# Shaping an antibody interface against an archaeal L7Ae-family protein

Our target is a ribosomal L7Ae/L30e/S12e/Gadd45 family protein from a Candidatus Woesearchaeota archaeon.

Here is its sequence: MAKPSDESGEIKKLLDAGKLVVGTDRTMKHLKNGSAKKVFLSKNVSQETHADVERYARLGGVDVVHAQLTSDEFGALCRRPFGISVLSVAKE

And here is the starting antibody Fv, with each chain numbered sequentially: VH: EVQLVESGGGLIQPGGSLRLSCVVSGFTSSQYADSWIRQAPGKGLEWVSVIAHYGSTNYADSVKGRFTISRDSSQNTLYLQMNSLRAEDTAVYYCARLSEYSQAWGQGTLVTVSS VL: DIQMTQSPSPLSASVGDRVTITCQASQDISYNLNWYQQKPGKAPKLLIHDADILQAGVPSRFSGSGSGTDFTFTISSLQPEDIATYYCQQFDGGTLTFGGGTKVEIK

Every structure and outcome we discuss is a prediction, with no binding measurement behind it.

## Around the target's R80–F82 loop

We begin with light-chain F91→E, in CDR-L3, where the phenylalanine rests against target R80. Predicted binding is improved, and this candidate becomes the reference, the design to beat. E91 makes a backbone hydrogen bond to R80 and touches target F82. Elsewhere, light-chain D50 gains a salt bridge to target R26, and light-chain G94 a backbone hydrogen bond to target R79. An acid plausibly suits this arginine-rich surface, although E91 forms no salt bridge itself.

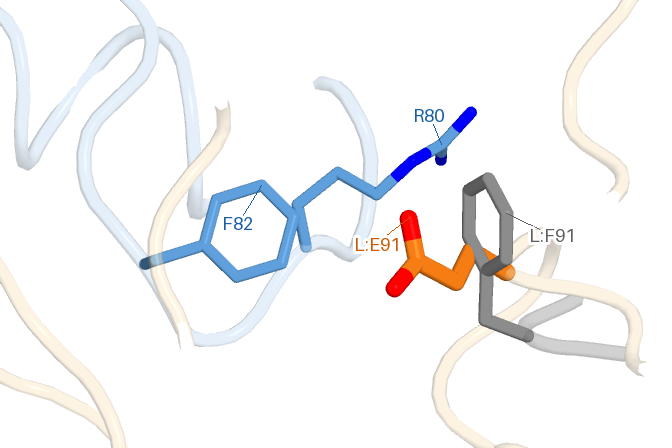
Light-chain F91→E is shown with target R80 and F82, the old side chain in gray, the new one in orange and the target's residues in blue. Throughout, dashed lines are the polar contacts of just the one model drawn; the text counts only contacts that most of the models share.

Now take heavy-chain A52→K / light-chain D50→F. The alanine, in CDR-H2, touches target P81, and the aspartate, in CDR-L2, holds that salt bridge to R26. This candidate ranks far worse, and we drop it. K52 still meets P81, but F50 leaves R26 for target V22, R80 and F82, and heavy-chain H53 loses its hydrogen bonds to target D72 and P81. Either the lost charge pair or crowding by the lysine could be responsible.

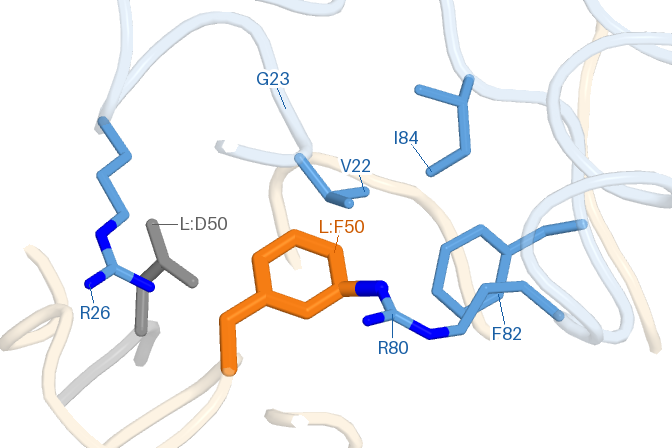
Light-chain D50→F appears among target V22, G23, R26, R80, F82 and I84.

Next comes heavy-chain H53→S / light-chain N32→S. The histidine hydrogen-bonds to target D72 and the P81 backbone, and the CDR-L1 asparagine to target R80. The pair is predicted to bind better, so both mutations enter the reference. The serines preserve those hydrogen bonds, and S53 adds another to the P81 backbone. Small hydroxyl side chains may simply fit more comfortably here, though we cannot divide the credit.

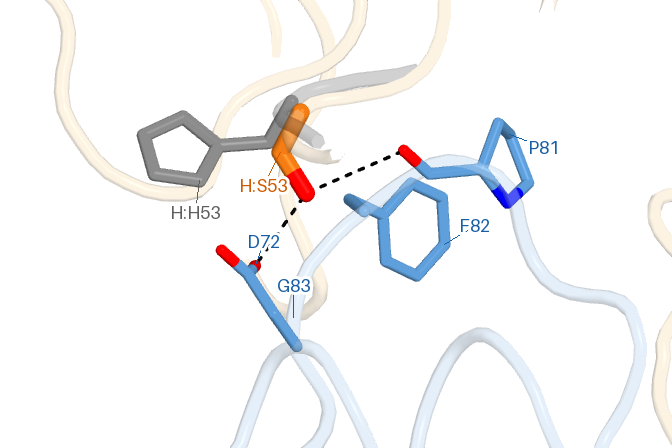
Heavy-chain H53→S is drawn with target D72, P81, F82 and G83.

## The target's T24–K29 helix and its neighbors

Light-chain I53→L changes a CDR-L2 residue lying against target D25 and R26. Predicted binding is essentially unchanged, and the isoleucine stays. Leucine covers the same two residues, as we might expect from an isomer of similar bulk and hydrophobicity.

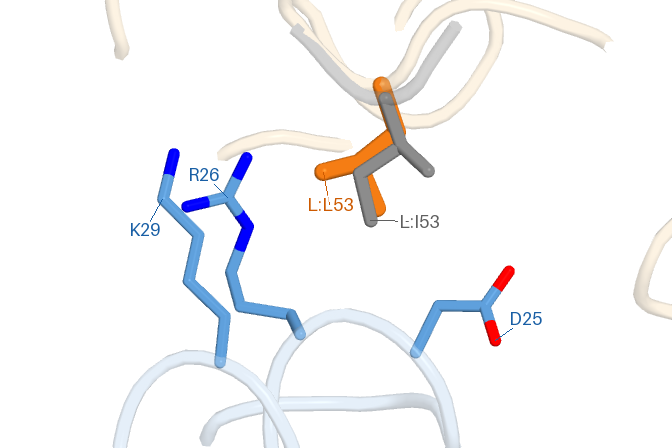
Light-chain I53→L sits beside target D25, R26 and K29.

What about heavy-chain Y32→W / Y101→W? Y32, in CDR-H1, only grazes target F82, while Y101, in CDR-H3, lies on target T24 and hydrogen-bonds to it. The change is predicted to be neutral, so we keep the tyrosines. W32 remains peripheral, and W101 touches T24 without the hydrogen bond, suggesting that this bond contributes little.

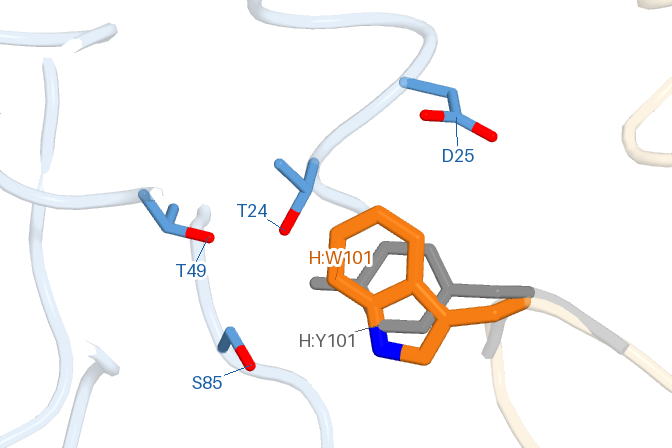
Heavy-chain Y101→W is shown with target T24, D25, T49 and S85.

Consider heavy-chain S53→I / E100→Y. The serine hydrogen-bonds to target D72 and P81. The CDR-H3 glutamate nestles among target G23, T24, F82 and I84, with hydrogen bonds to T24 and the S85 backbone. Predicted binding is reduced, and the reference stands. I53 keeps its backbone link to P81 but loses the serine's other hydrogen bonds. Y100 reaches target D25 and gives up I84 and S85. Removing either the hydroxyl at 53 or the charge at 100 may be the cost.

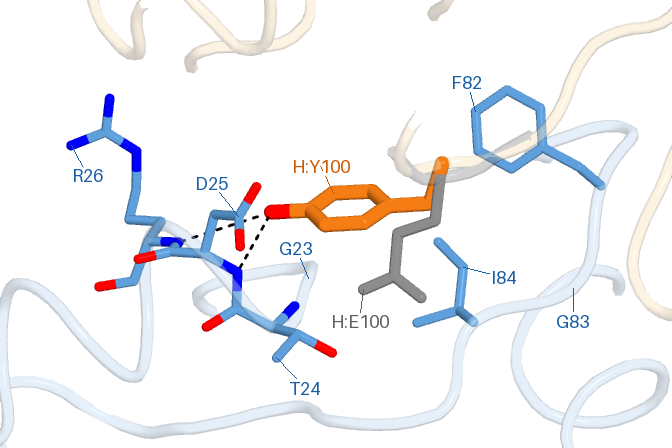
Heavy-chain E100→Y appears with target G23 through R26 and F82 through I84.

## Target P81 and the residues on either side

Light-chain L96→F alters a CDR-L3 residue that has no consistent contact with the target. The candidate ranks about level with the reference and is set aside. The new ring reaches target P81, while light-chain E91 loses touch with target F82, so one contact may just replace another.

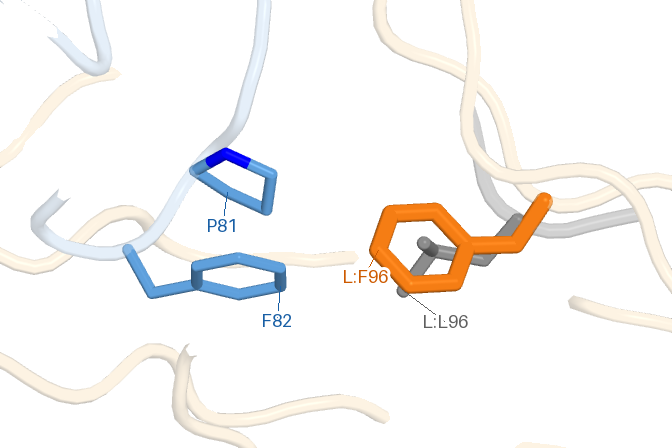
Light-chain L96→F is drawn near target P81 and F82.

In heavy-chain Q31→N / A52→S, we change a CDR-H1 glutamine whose backbone pairs with target G83, along with the alanine against P81. Predicted binding stays about the same, and neither mutation is kept. Both contacts survive, and N31 adds hydrogen bonds to target S71 and D72. Those new bonds may do little more than repay the cost of displacing water.

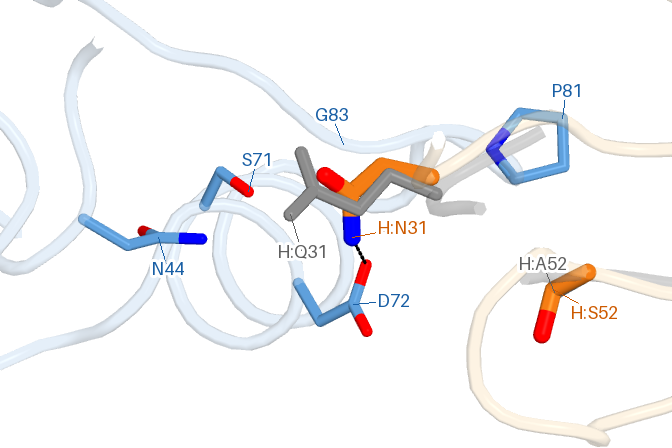
Heavy-chain Q31→N / A52→S is shown with target N44, S71, D72, P81 and G83.

Now heavy-chain E100→N / light-chain G93→Q. The glutamate hydrogen-bonds to target T24 and S85, and the CDR-L3 glycine just brushes target R79. This candidate is predicted to bind worse, so we discard it. Q93 gains a hydrogen bond to R79, but N100 retains only the contacts with target F82 and I84. Position 100 is a reasonable suspect, having lost both charge and hydrogen bonds, although replacing a flexible glycine could also hurt.

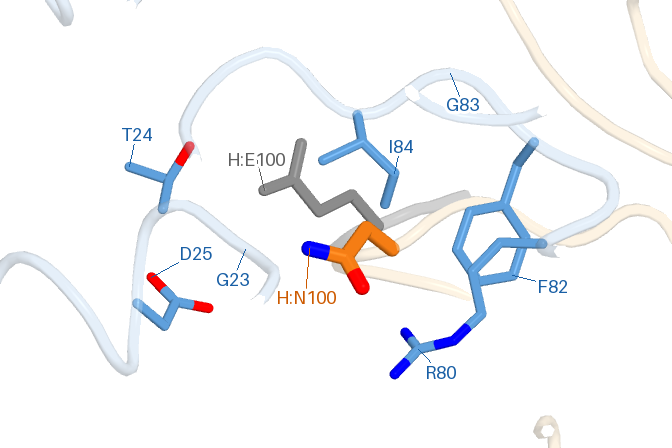
Heavy-chain E100→N sits among target G23, T24, D25, R80, F82, G83 and I84.

## CDR-H3 and CDR-L2

Our next candidate is heavy-chain S99→I / light-chain I53→M. The CDR-H3 serine hardly reaches target F82, and the isoleucine covers target D25 and R26. The pair is predicted to be neutral and is not retained. I99 stays at the margin, while M53 extends its contacts to target K29. Apparently, reaching that lysine does not guarantee a gain.

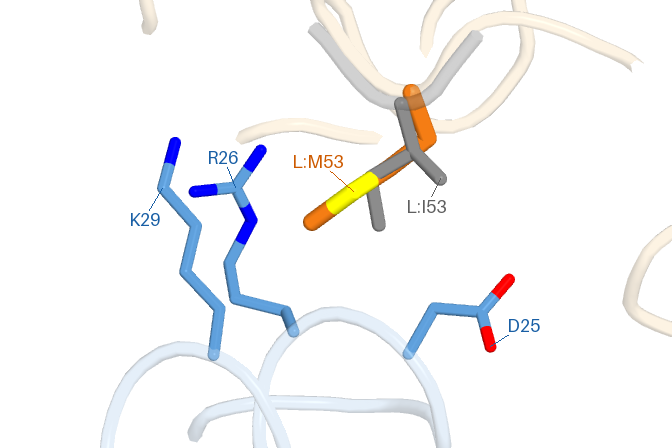
Light-chain I53→M appears beside target D25, R26 and K29.

At the same positions, starting from the same contacts, we have heavy-chain S99→T / light-chain I53→F. This candidate ranks better and becomes the reference. T99 still only skims F82, and F53 lies across D25, R26 and K29. Methionine touches those residues too, so perhaps a flat, rigid ring fits better against the long arginine and lysine side chains. The threonine could also contribute by shaping CDR-H3.

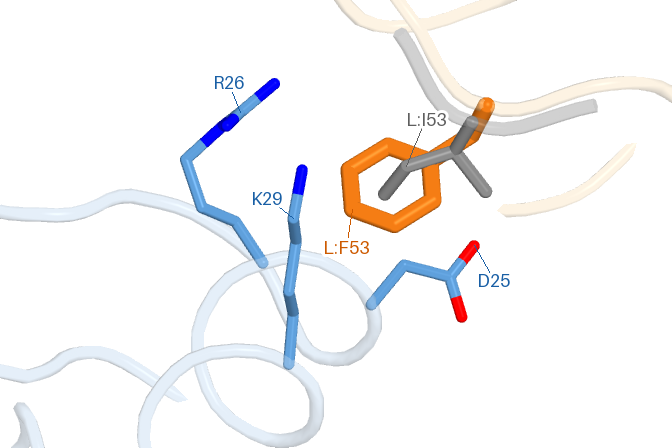
Light-chain I53→F appears beside target D25, R26 and K29.

## The heavy-chain cradle for target P81 and F82

Heavy-chain A52→S / L98→M changes the alanine against target P81 and a CDR-H3 leucine against target F82. We see no real change in predicted binding, and the reference holds. S52 still meets P81, while M98 makes only glancing contact with F82. Serine is again tolerated at 52, probably because it is small.

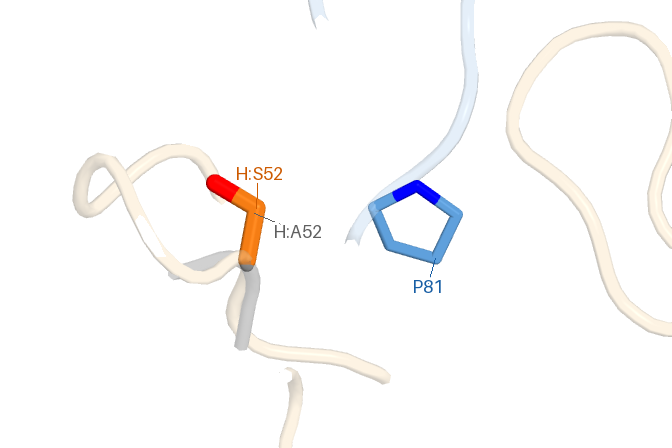
Heavy-chain A52→S is drawn with target P81.

Then we have heavy-chain A33→L / L98→P, where the CDR-H1 alanine touches P81 and the leucine touches F82. The pair is predicted to be strongly deleterious and is dropped. L33 contacts both target residues, but P98 has no stable contact. Heavy-chain Q31 and S53 also lose their backbone-to-backbone hydrogen bonds with target G83 and P81, respectively. Extra bulk at 33, the constrained proline backbone, or both may unseat the target loop.

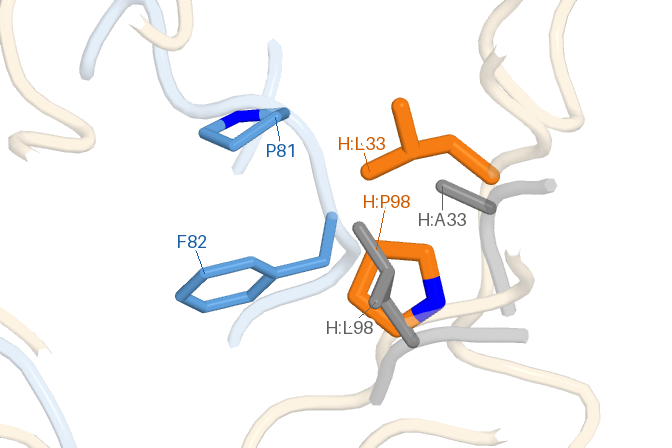
Heavy-chain A33→L / L98→P is shown with target P81 and F82.

## Beside target T24, D25 and R26

Take heavy-chain E100→D / Y101→D. Both original residues hydrogen-bond to target T24, and the glutamate also to target S85. This candidate ranks about the same and is not carried forward. D100 keeps contact with target F82 and I84 but loses the hydrogen bonds, and D101 sits near the like charge of target D25. The contacts do not explain why this is tolerated. Set beside the asparagine and tyrosine candidates, it hints that negative charge at 100 matters more than any particular hydrogen bond.

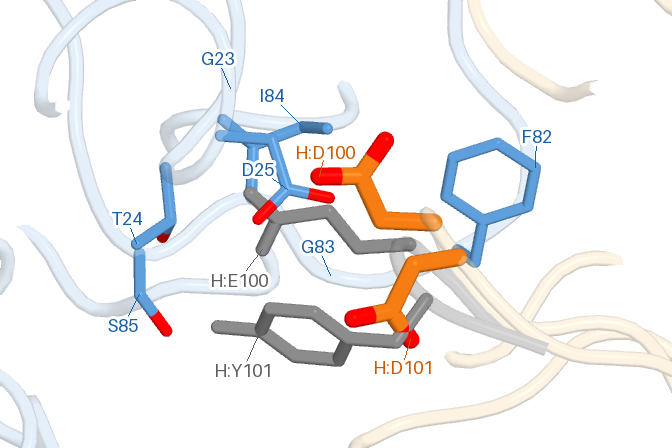
Heavy-chain E100→D / Y101→D appears with target G23 through D25 and F82 through S85.

Light-chain Y31→F removes the hydroxyl from a CDR-L1 ring that leans on target R26. Predicted binding is about unchanged, and we keep the tyrosine. Phenylalanine makes the same contact, so the ring seems sufficient.

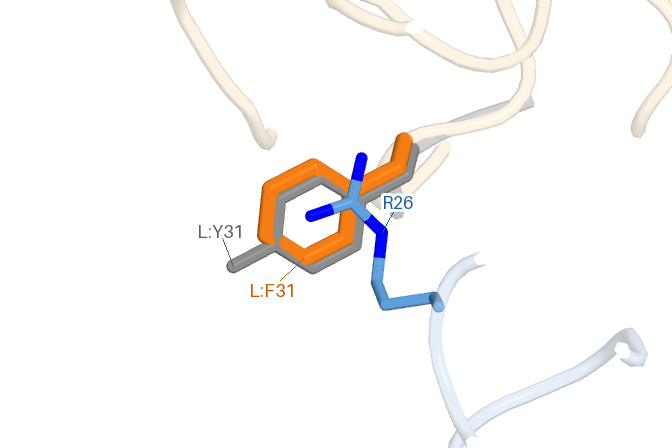
Light-chain Y31→F is drawn beside target R26.

## The whole interface

Our best design carries heavy-chain H53→S / S99→T and light-chain N32→S / I53→F / F91→E. It is predicted to bind far better than the starting antibody, and its interface is modelled with confidence.

Here is its sequence: VH: EVQLVESGGGLIQPGGSLRLSCVVSGFTSSQYADSWIRQAPGKGLEWVSVIASYGSTNYADSVKGRFTISRDSSQNTLYLQMNSLRAEDTAVYYCARLTEYSQAWGQGTLVTVSS VL: DIQMTQSPSPLSASVGDRVTITCQASQDISYSLNWYQQKPGKAPKLLIHDADFLQAGVPSRFSGSGSGTDFTFTISSLQPEDIATYYCQQEDGGTLTFGGGTKVEIK

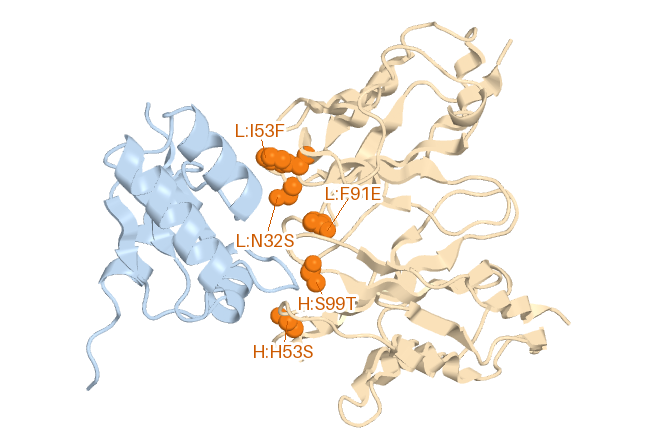
The final complex shows the target in pale blue, the antibody in pale orange and the side chains that differ from the start as orange spheres.

So what does this target want? Along its R79–G83 loop, the predictions favor backbone hydrogen bonds from heavy-chain 31 and 53 and light-chain 94, with small side chains at heavy-chain 33 and 52 leaving room for P81. They favor serines at heavy-chain 53 and light-chain 32, tested together, and acids near the loop: light-chain E91, the one gain traced to a single mutation, and light-chain D92, which pairs with target R80.

At the target's T24–K29 helix, the favored arrangement has light-chain D50 and D52 forming salt bridges, aromatic rings at light-chain 31 and 53 against target R26, and an acid at heavy-chain 100 between helix and loop.

The predictions argue against bulk at heavy-chain 33 or 52, isoleucine at heavy-chain 53, proline at heavy-chain 98, and removing the charge from heavy-chain 100 or light-chain 50, though each warning rests on paired mutations. Extra contacts often bring no predicted gain, so the better prospects appear to lie in matching the target's charge and leaving its loop room to settle.